Mutating a minibinder against a ribosomal-protein-serine acetyltransferase

The target is ribosomal-protein-serine acetyltransferase from Arenibacter.

Target sequence: MNKIHLQIIAQKEAKELFSLINRNKKRLARYFPLTLKKNENIGSTINYLKELTQKTKKKEIYALGIYSQQDLIGMMFVKNIDWRVPKCELGYFIDKAYEGKGIMSIAIDETIKYCFENLKMEKIFLRIGTENIGSKRVAEKKGFELEGILRREFRLETKELVDVEYYGKLKTPPKNS

Starting minibinder: SKKYGGNMDFDKEEDQDILLDEFGKKLAKDPSLDKLDNEQLAVRLRERAEEVIEDKFGGVSEEDKEKARKVLYDFIDM

Structure prediction before any mutation:
């Protein structure tokens, strides 16, 4: 019924964020092990949000909550920002109860718009594990193009090093490509 | 453990960040917070803030402790 919306997550939402992360631990373990480690209890989540706020003030990250009405149902990170280009990376997850069609797609569309229009990015990129078919399909649907394979780019919670596929989306696509 | 002295300036963002980092570390080590409702949590966070000020910043002036308190209380109320 109501639209989803995105906004910078507030310091006061520590309990909601901890609850979101805690009920999704199993699904987050593979690609978000640092997030799990930093959110083991309410106190650590308060500290995590403090760290995000400090980084946001320095324009190093924008941590957006994804909301259905008043409920925090996911996170969208604009991270690994290189202001000299400028370019940024997206990372995201959504509550298991809200998986499916439509919601994350809308959130990605809103974030792409925010990055290009408000943050004035020239390029958005994604690093997607070679086995993550769902994320690769989403990237292609959103007009991201595969630019290459980066070897040993990510260390999983199991300590295994894995390759990622690097997808890029340009604000203004080249005319002859 | 590390303690901070009278050369702190809590009007500077850098020193506010040090204060908040010490506060965050203390909170992350306190699993009892998980059981508290919002009102109880706010009270407990203020208690932990006073503890951090005395434990880590006890060497600063009383005026500087009051500035530190304002930084932490404003943070708690965000």

All structures and outcomes here are computed, so experiments might tell a different story.

1. What does D17E + D21E + M78E do to the starting design? Prediction: it is harmful. In binder helix 1, Asp17 and Asp21 hydrogen-bond to the target's Gln54, and the longer glutamates lose those bonds. Glu21 keeps the salt bridge to target Lys50 but approaches the like-charged Glu51. Terminal Glu78 loses methionine's backbone bond to target Lys12. The starting design remains the working design.

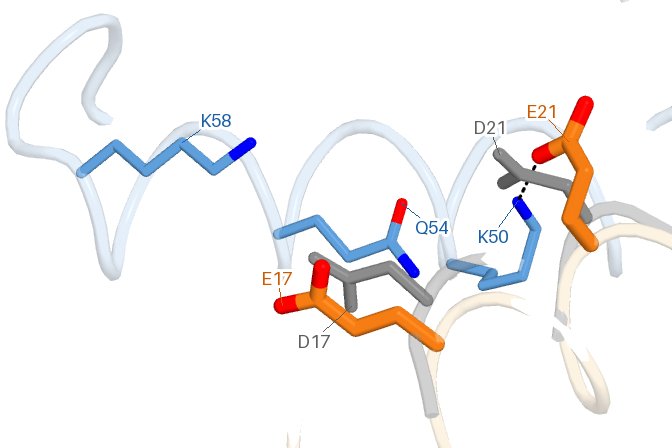
D21E and D17E near Lys50, Gln54 and Lys58, with old side chains gray, new ones orange and target residues blue. Here and below, any dashes link polar atoms that lie close in one sampled model; the text follows the consensus of the predictions, so the two can differ.

2. How does D17H + L27W + L41Q fare? Prediction: it is very harmful, leaving no reliable binding pose. Binder Leu27 lies against the target's Gly43 and Ile46, where tryptophan may be too bulky. Histidine also removes Asp17's negative charge, and glutamine puts a polar group near target Ile42.

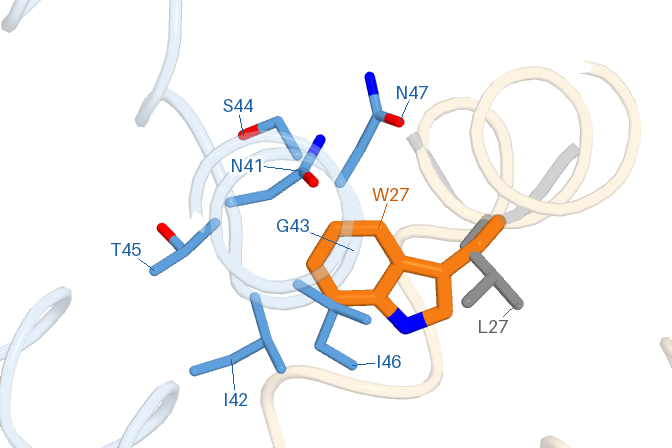
L27W, laid onto the earlier pose, near target Gly43, Ser44 and Ile46.

3. What about K25E + L27A + M78N? Prediction: this mutant is helpful and becomes the working design. Asn78 makes backbone hydrogen bonds to target Gln11 as well as Lys12. Ala27 largely withdraws from target Gly43 and Ile46, while Glu25, like the lysine, only grazes target Asn47. Binder Asp17 gains a salt bridge to target Lys58 and Leu33 meets target Ile42, although Ala28 and Phe75 lose some packing. The binder may settle differently, but no single mutation can be credited.

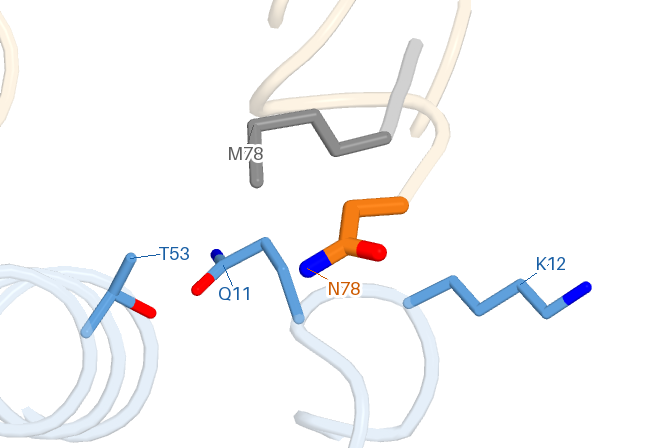
M78N beside target Gln11, Lys12 and Thr53.

4. What follows from L20Q + A27K in helix 1? Prediction: the pair is very harmful, and the binder cannot be placed with confidence. Leu20 rests against the target's Lys50, whose long hydrocarbon stem suits leucine. Lys27 may bring unwelcome length and charge near target Gly43 and Ile46.

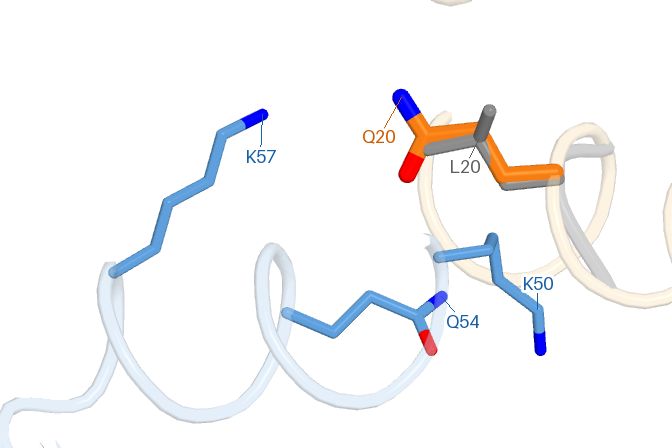
L20Q, laid onto the earlier pose, near target Lys50, Gln54 and Lys57.

5. And L20Q + D77Y + N78E? Prediction: the effect is harmful. Gln20 still leans on target Lys50, so that mutation alone need not abolish the pose. Tyr77, like the aspartate, hardly reaches target Lys12, and Glu78 loses the terminal backbone bonds. Binder Asp17 trades its salt bridge to target Lys58 for one to Lys50 and loosens on Gln54. New links to target Lys57 and Asn47 apparently do not compensate.

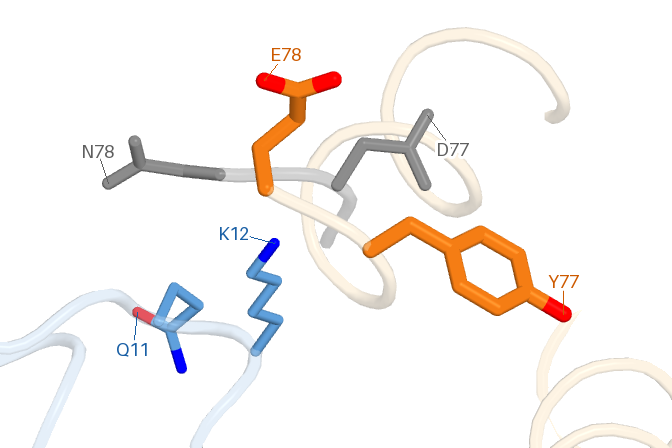
N78E and D77Y beside target Gln11 and Lys12.

6. What happens with Q16E + D17Q + N38I? Prediction: it is very harmful, and the pose shifts. Gln17 lies against target Lys50, giving up aspartate's bonds to Gln54 and Lys58, while binder Glu16 makes no lasting contact. In helix 3, Ile38 touches target Lys15 and Glu16 but cannot reproduce asparagine's hydrogen bond to the latter. Binder Asp21 and Asp34 also lose hydrogen bonds.

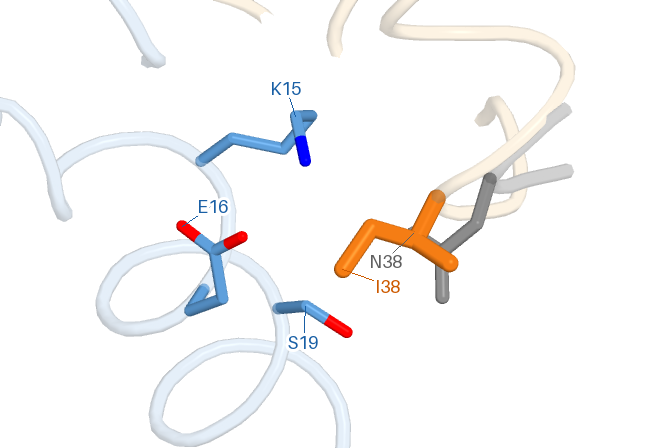
N38I near target Lys15, Glu16 and Ser19, with the old binder laid onto the new pose.

7. How does the working design respond to D21E + L33F? Prediction: the change is very harmful, with no dependable pose. Glutamate lengthens the side chain that links target Lys50 and Gln54. In helix 2, a rigid phenyl ring may fit target Ile42 less well than Leu33 does.

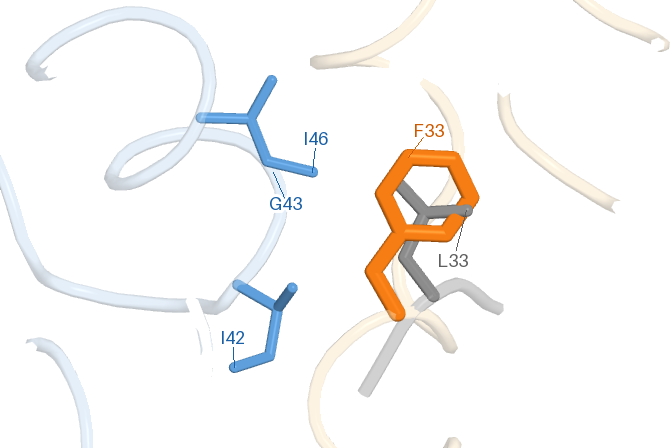
L33F, laid onto the earlier pose, near target Ile42, Gly43 and Ile46.

8. What if the pair is L33F + L36I? Prediction: this is very harmful too, and the pose is again uncertain. Loop residue Leu36 bonds through its backbone to target Lys15, and isoleucine's branching near the backbone could disturb that geometry. Phe33 recurs beside target Ile42, making it a suspect, though it is never tested alone.

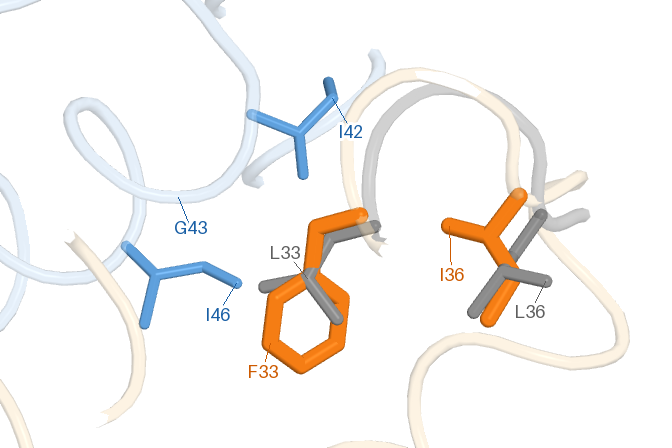
L33F from the L33F + L36I mutant, laid onto the earlier pose, near target Ile42, Gly43 and Ile46.

9. What does E13L + A28F + D37Q bring? Prediction: a very harmful result, without a convincing pose. All three original residues make only glancing contact. Phenylalanine may crowd the target's Gly43, Ser44 and Asn47, and the other mutations remove negative charges near target Lys57, Lys58 and Lys15.

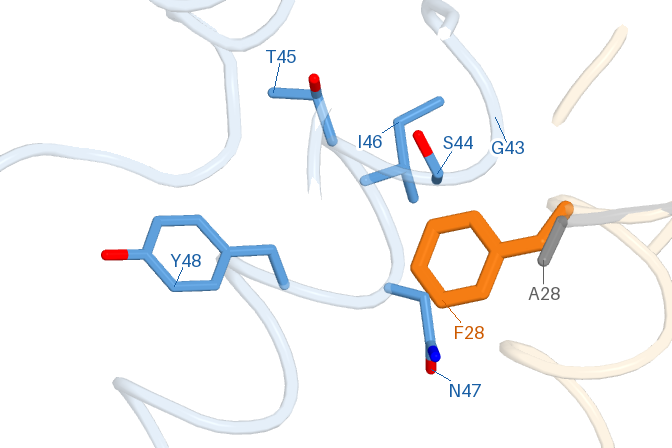
A28F, laid onto the earlier pose, near the target stretch from Gly43 to Tyr48.

10. What comes of E13Q + L45W + F75Q? Prediction: the mutant is very harmful and finds no trustworthy pose. In helix 4, Phe75 covers the target's Gln11 and Lys50 with a broad nonpolar face that glutamine lacks. Tryptophan may overfill the space where Leu45 of helix 3 meets target Ile46, and Gln13 removes a peripheral charge.

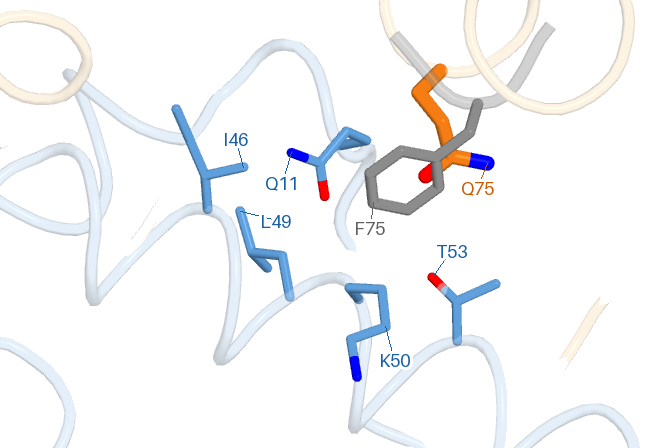
F75Q, laid onto the earlier pose, near target Gln11, Ile46, Leu49, Lys50 and Thr53.

11. How about G24A + N78I? Prediction: it is very harmful, and no clear pose emerges. Gly24 in helix 1 skims target Asn47 and Lys50, where even a methyl group might intrude. Branched Ile78 could hinder the terminal backbone bonds to target Gln11 and Lys12.

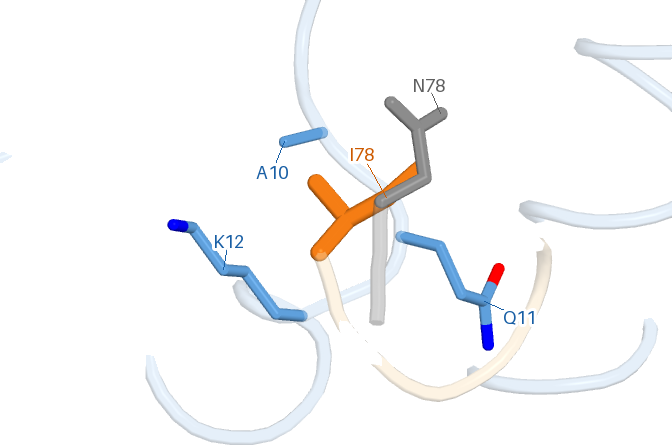
N78I, laid onto the earlier pose, near target Ala10, Gln11 and Lys12.

12. Where does A27Q + N38H + F75P lead? Prediction: to a very harmful outcome, with the binder's placement unresolved. Proline removes Phe75's ring from target Gln11 and Lys50 and probably distorts helix 4. Histidine alters the hydrogen-bond partner of target Glu16, and Gln27 adds bulk near target Gly43.

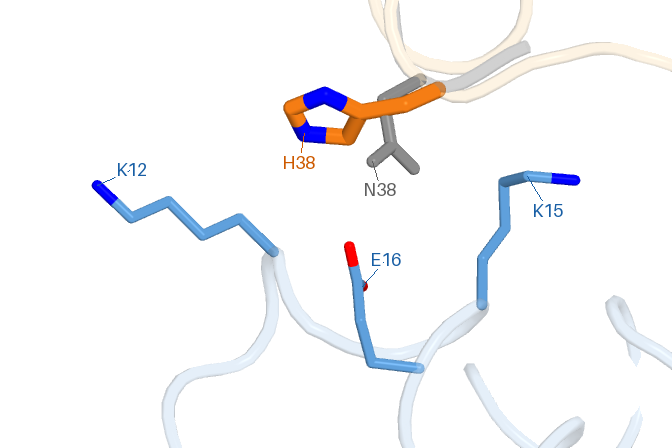
N38H, laid onto the earlier pose, near target Lys12, Lys15 and Glu16.

13. What is the effect of A28R + I76N? Prediction: very harmful, with no credible pose. Arginine, like phenylalanine earlier, may be too large beside the target's Gly43, Ser44 and Asn47. Ile76 only brushes target Gln11 and Lys12, so a polar replacement might matter more to the binder's own fold.

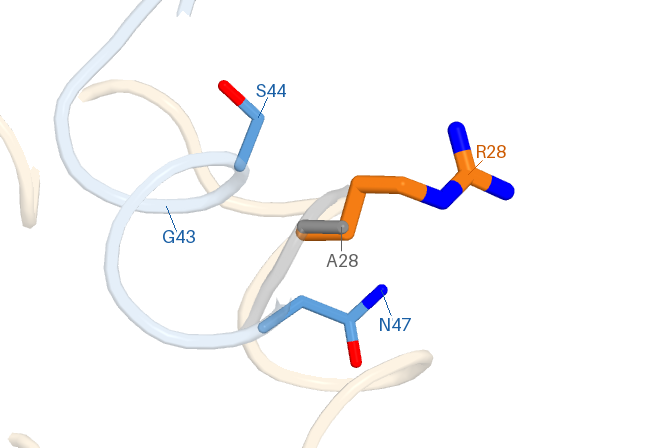
A28R, laid onto the earlier pose, near target Gly43, Ser44 and Asn47.

14. What do L19A + V43A do? Prediction: together they are helpful, and this mutant becomes the working design. Neither position, in helices 1 and 3 respectively, holds a lasting target contact before or after. Binder Leu20 gains contact with target Gln54, while Asn38 loses its hydrogen bond to target Glu16. These changes do not clearly explain the gain.

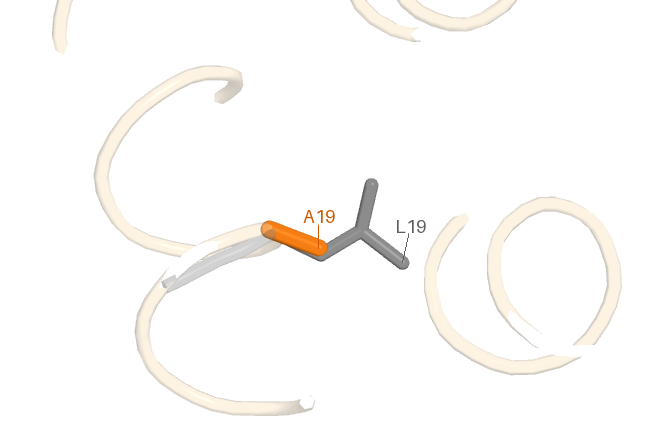
L19A, with no target residue close enough to be drawn.

15. How does Q16V + L36I + N78D perform? Prediction: it is very harmful. Ile36 loses the backbone bond to target Lys15, and Asp78 loses the one to Gln11, lying loosely near target Lys15 and Glu16 instead. Val16 gives up a faint contact with target Lys57. Binder Asp17 and Leu41 also lose packing against target Gln54 and Ile46, respectively.

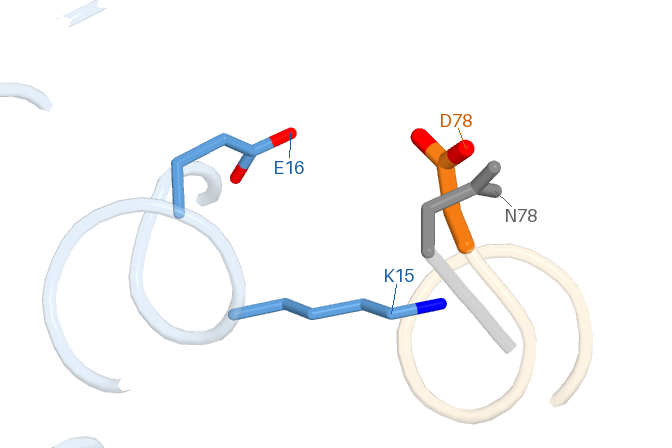
N78D near target Lys15 and Glu16, with the old binder laid onto the new pose.

16. And what of D17N + L36I + L45R? Prediction: the combination is very harmful, yielding no reliable pose. Asparagine keeps Asp17's size but cannot form its salt bridge with target Lys58. Arg45 puts a charge against the target's nonpolar Ile46, and Ile36 may again upset the loop's bond to target Lys15.

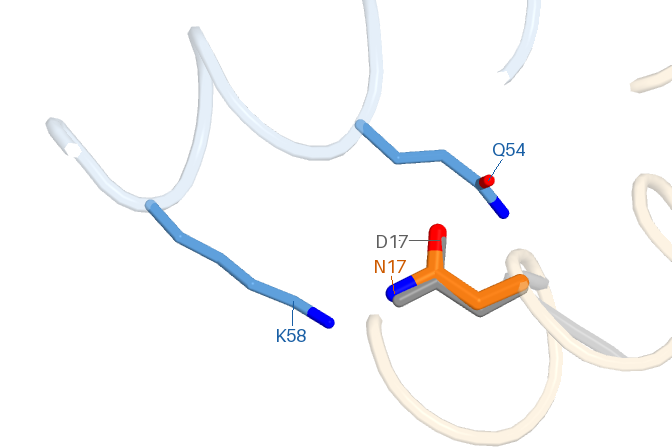
D17N, laid onto the earlier pose, near target Gln54 and Lys58.

The best design is mutant 14, carrying L19A + K25E + L27A + V43A + M78N. It is predicted to improve on the start and has a confidently modelled interface.

Final sequence: SKKYGGNMDFDKEEDQDIALDEFGEKAAKDPSLDKLDNEQLAARLRERAEEVIEDKFGGVSEEDKEKARKVLYDFIDN

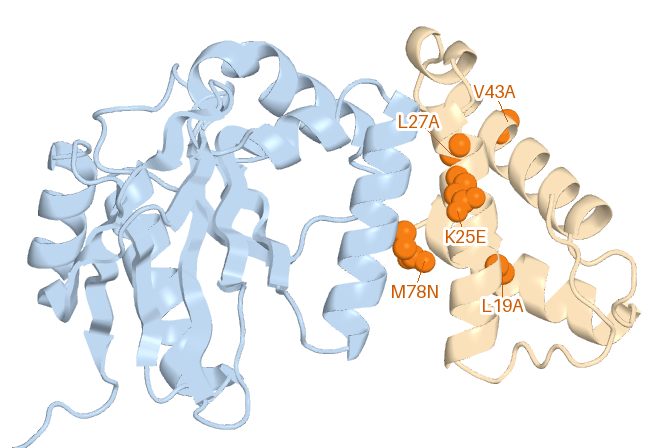
The final complex, with the target pale blue, the binder pale orange and side chains that differ from the start as orange spheres.

What does this target want? The predictions favor short acidic side chains at binder positions 17 and 21, bonding to the target's Gln54 and pairing with Lys58 and Lys50. They favor leucine at 20 against target Lys50 and Gln54, and leucines at 33, 41 and 45 over the nonpolar Ile42 and Ile46. Aromatic Phe75 lies across target Gln11, Leu49, Lys50 and Thr53. Hydrogen bonds involving backbone atoms join binder Asp34, Leu36 and Asn78 to target Ile42, Lys15 and Gln11, respectively.

The predictions also favor small residues at binder positions 24, 27 and 28. They disfavor lengthening or neutralizing the helix 1 aspartates, isoleucine at 36, an acidic residue at 78, and bulky or polar replacements in the nonpolar contacts. Because every mutant combines mutations, these preferences remain inferences.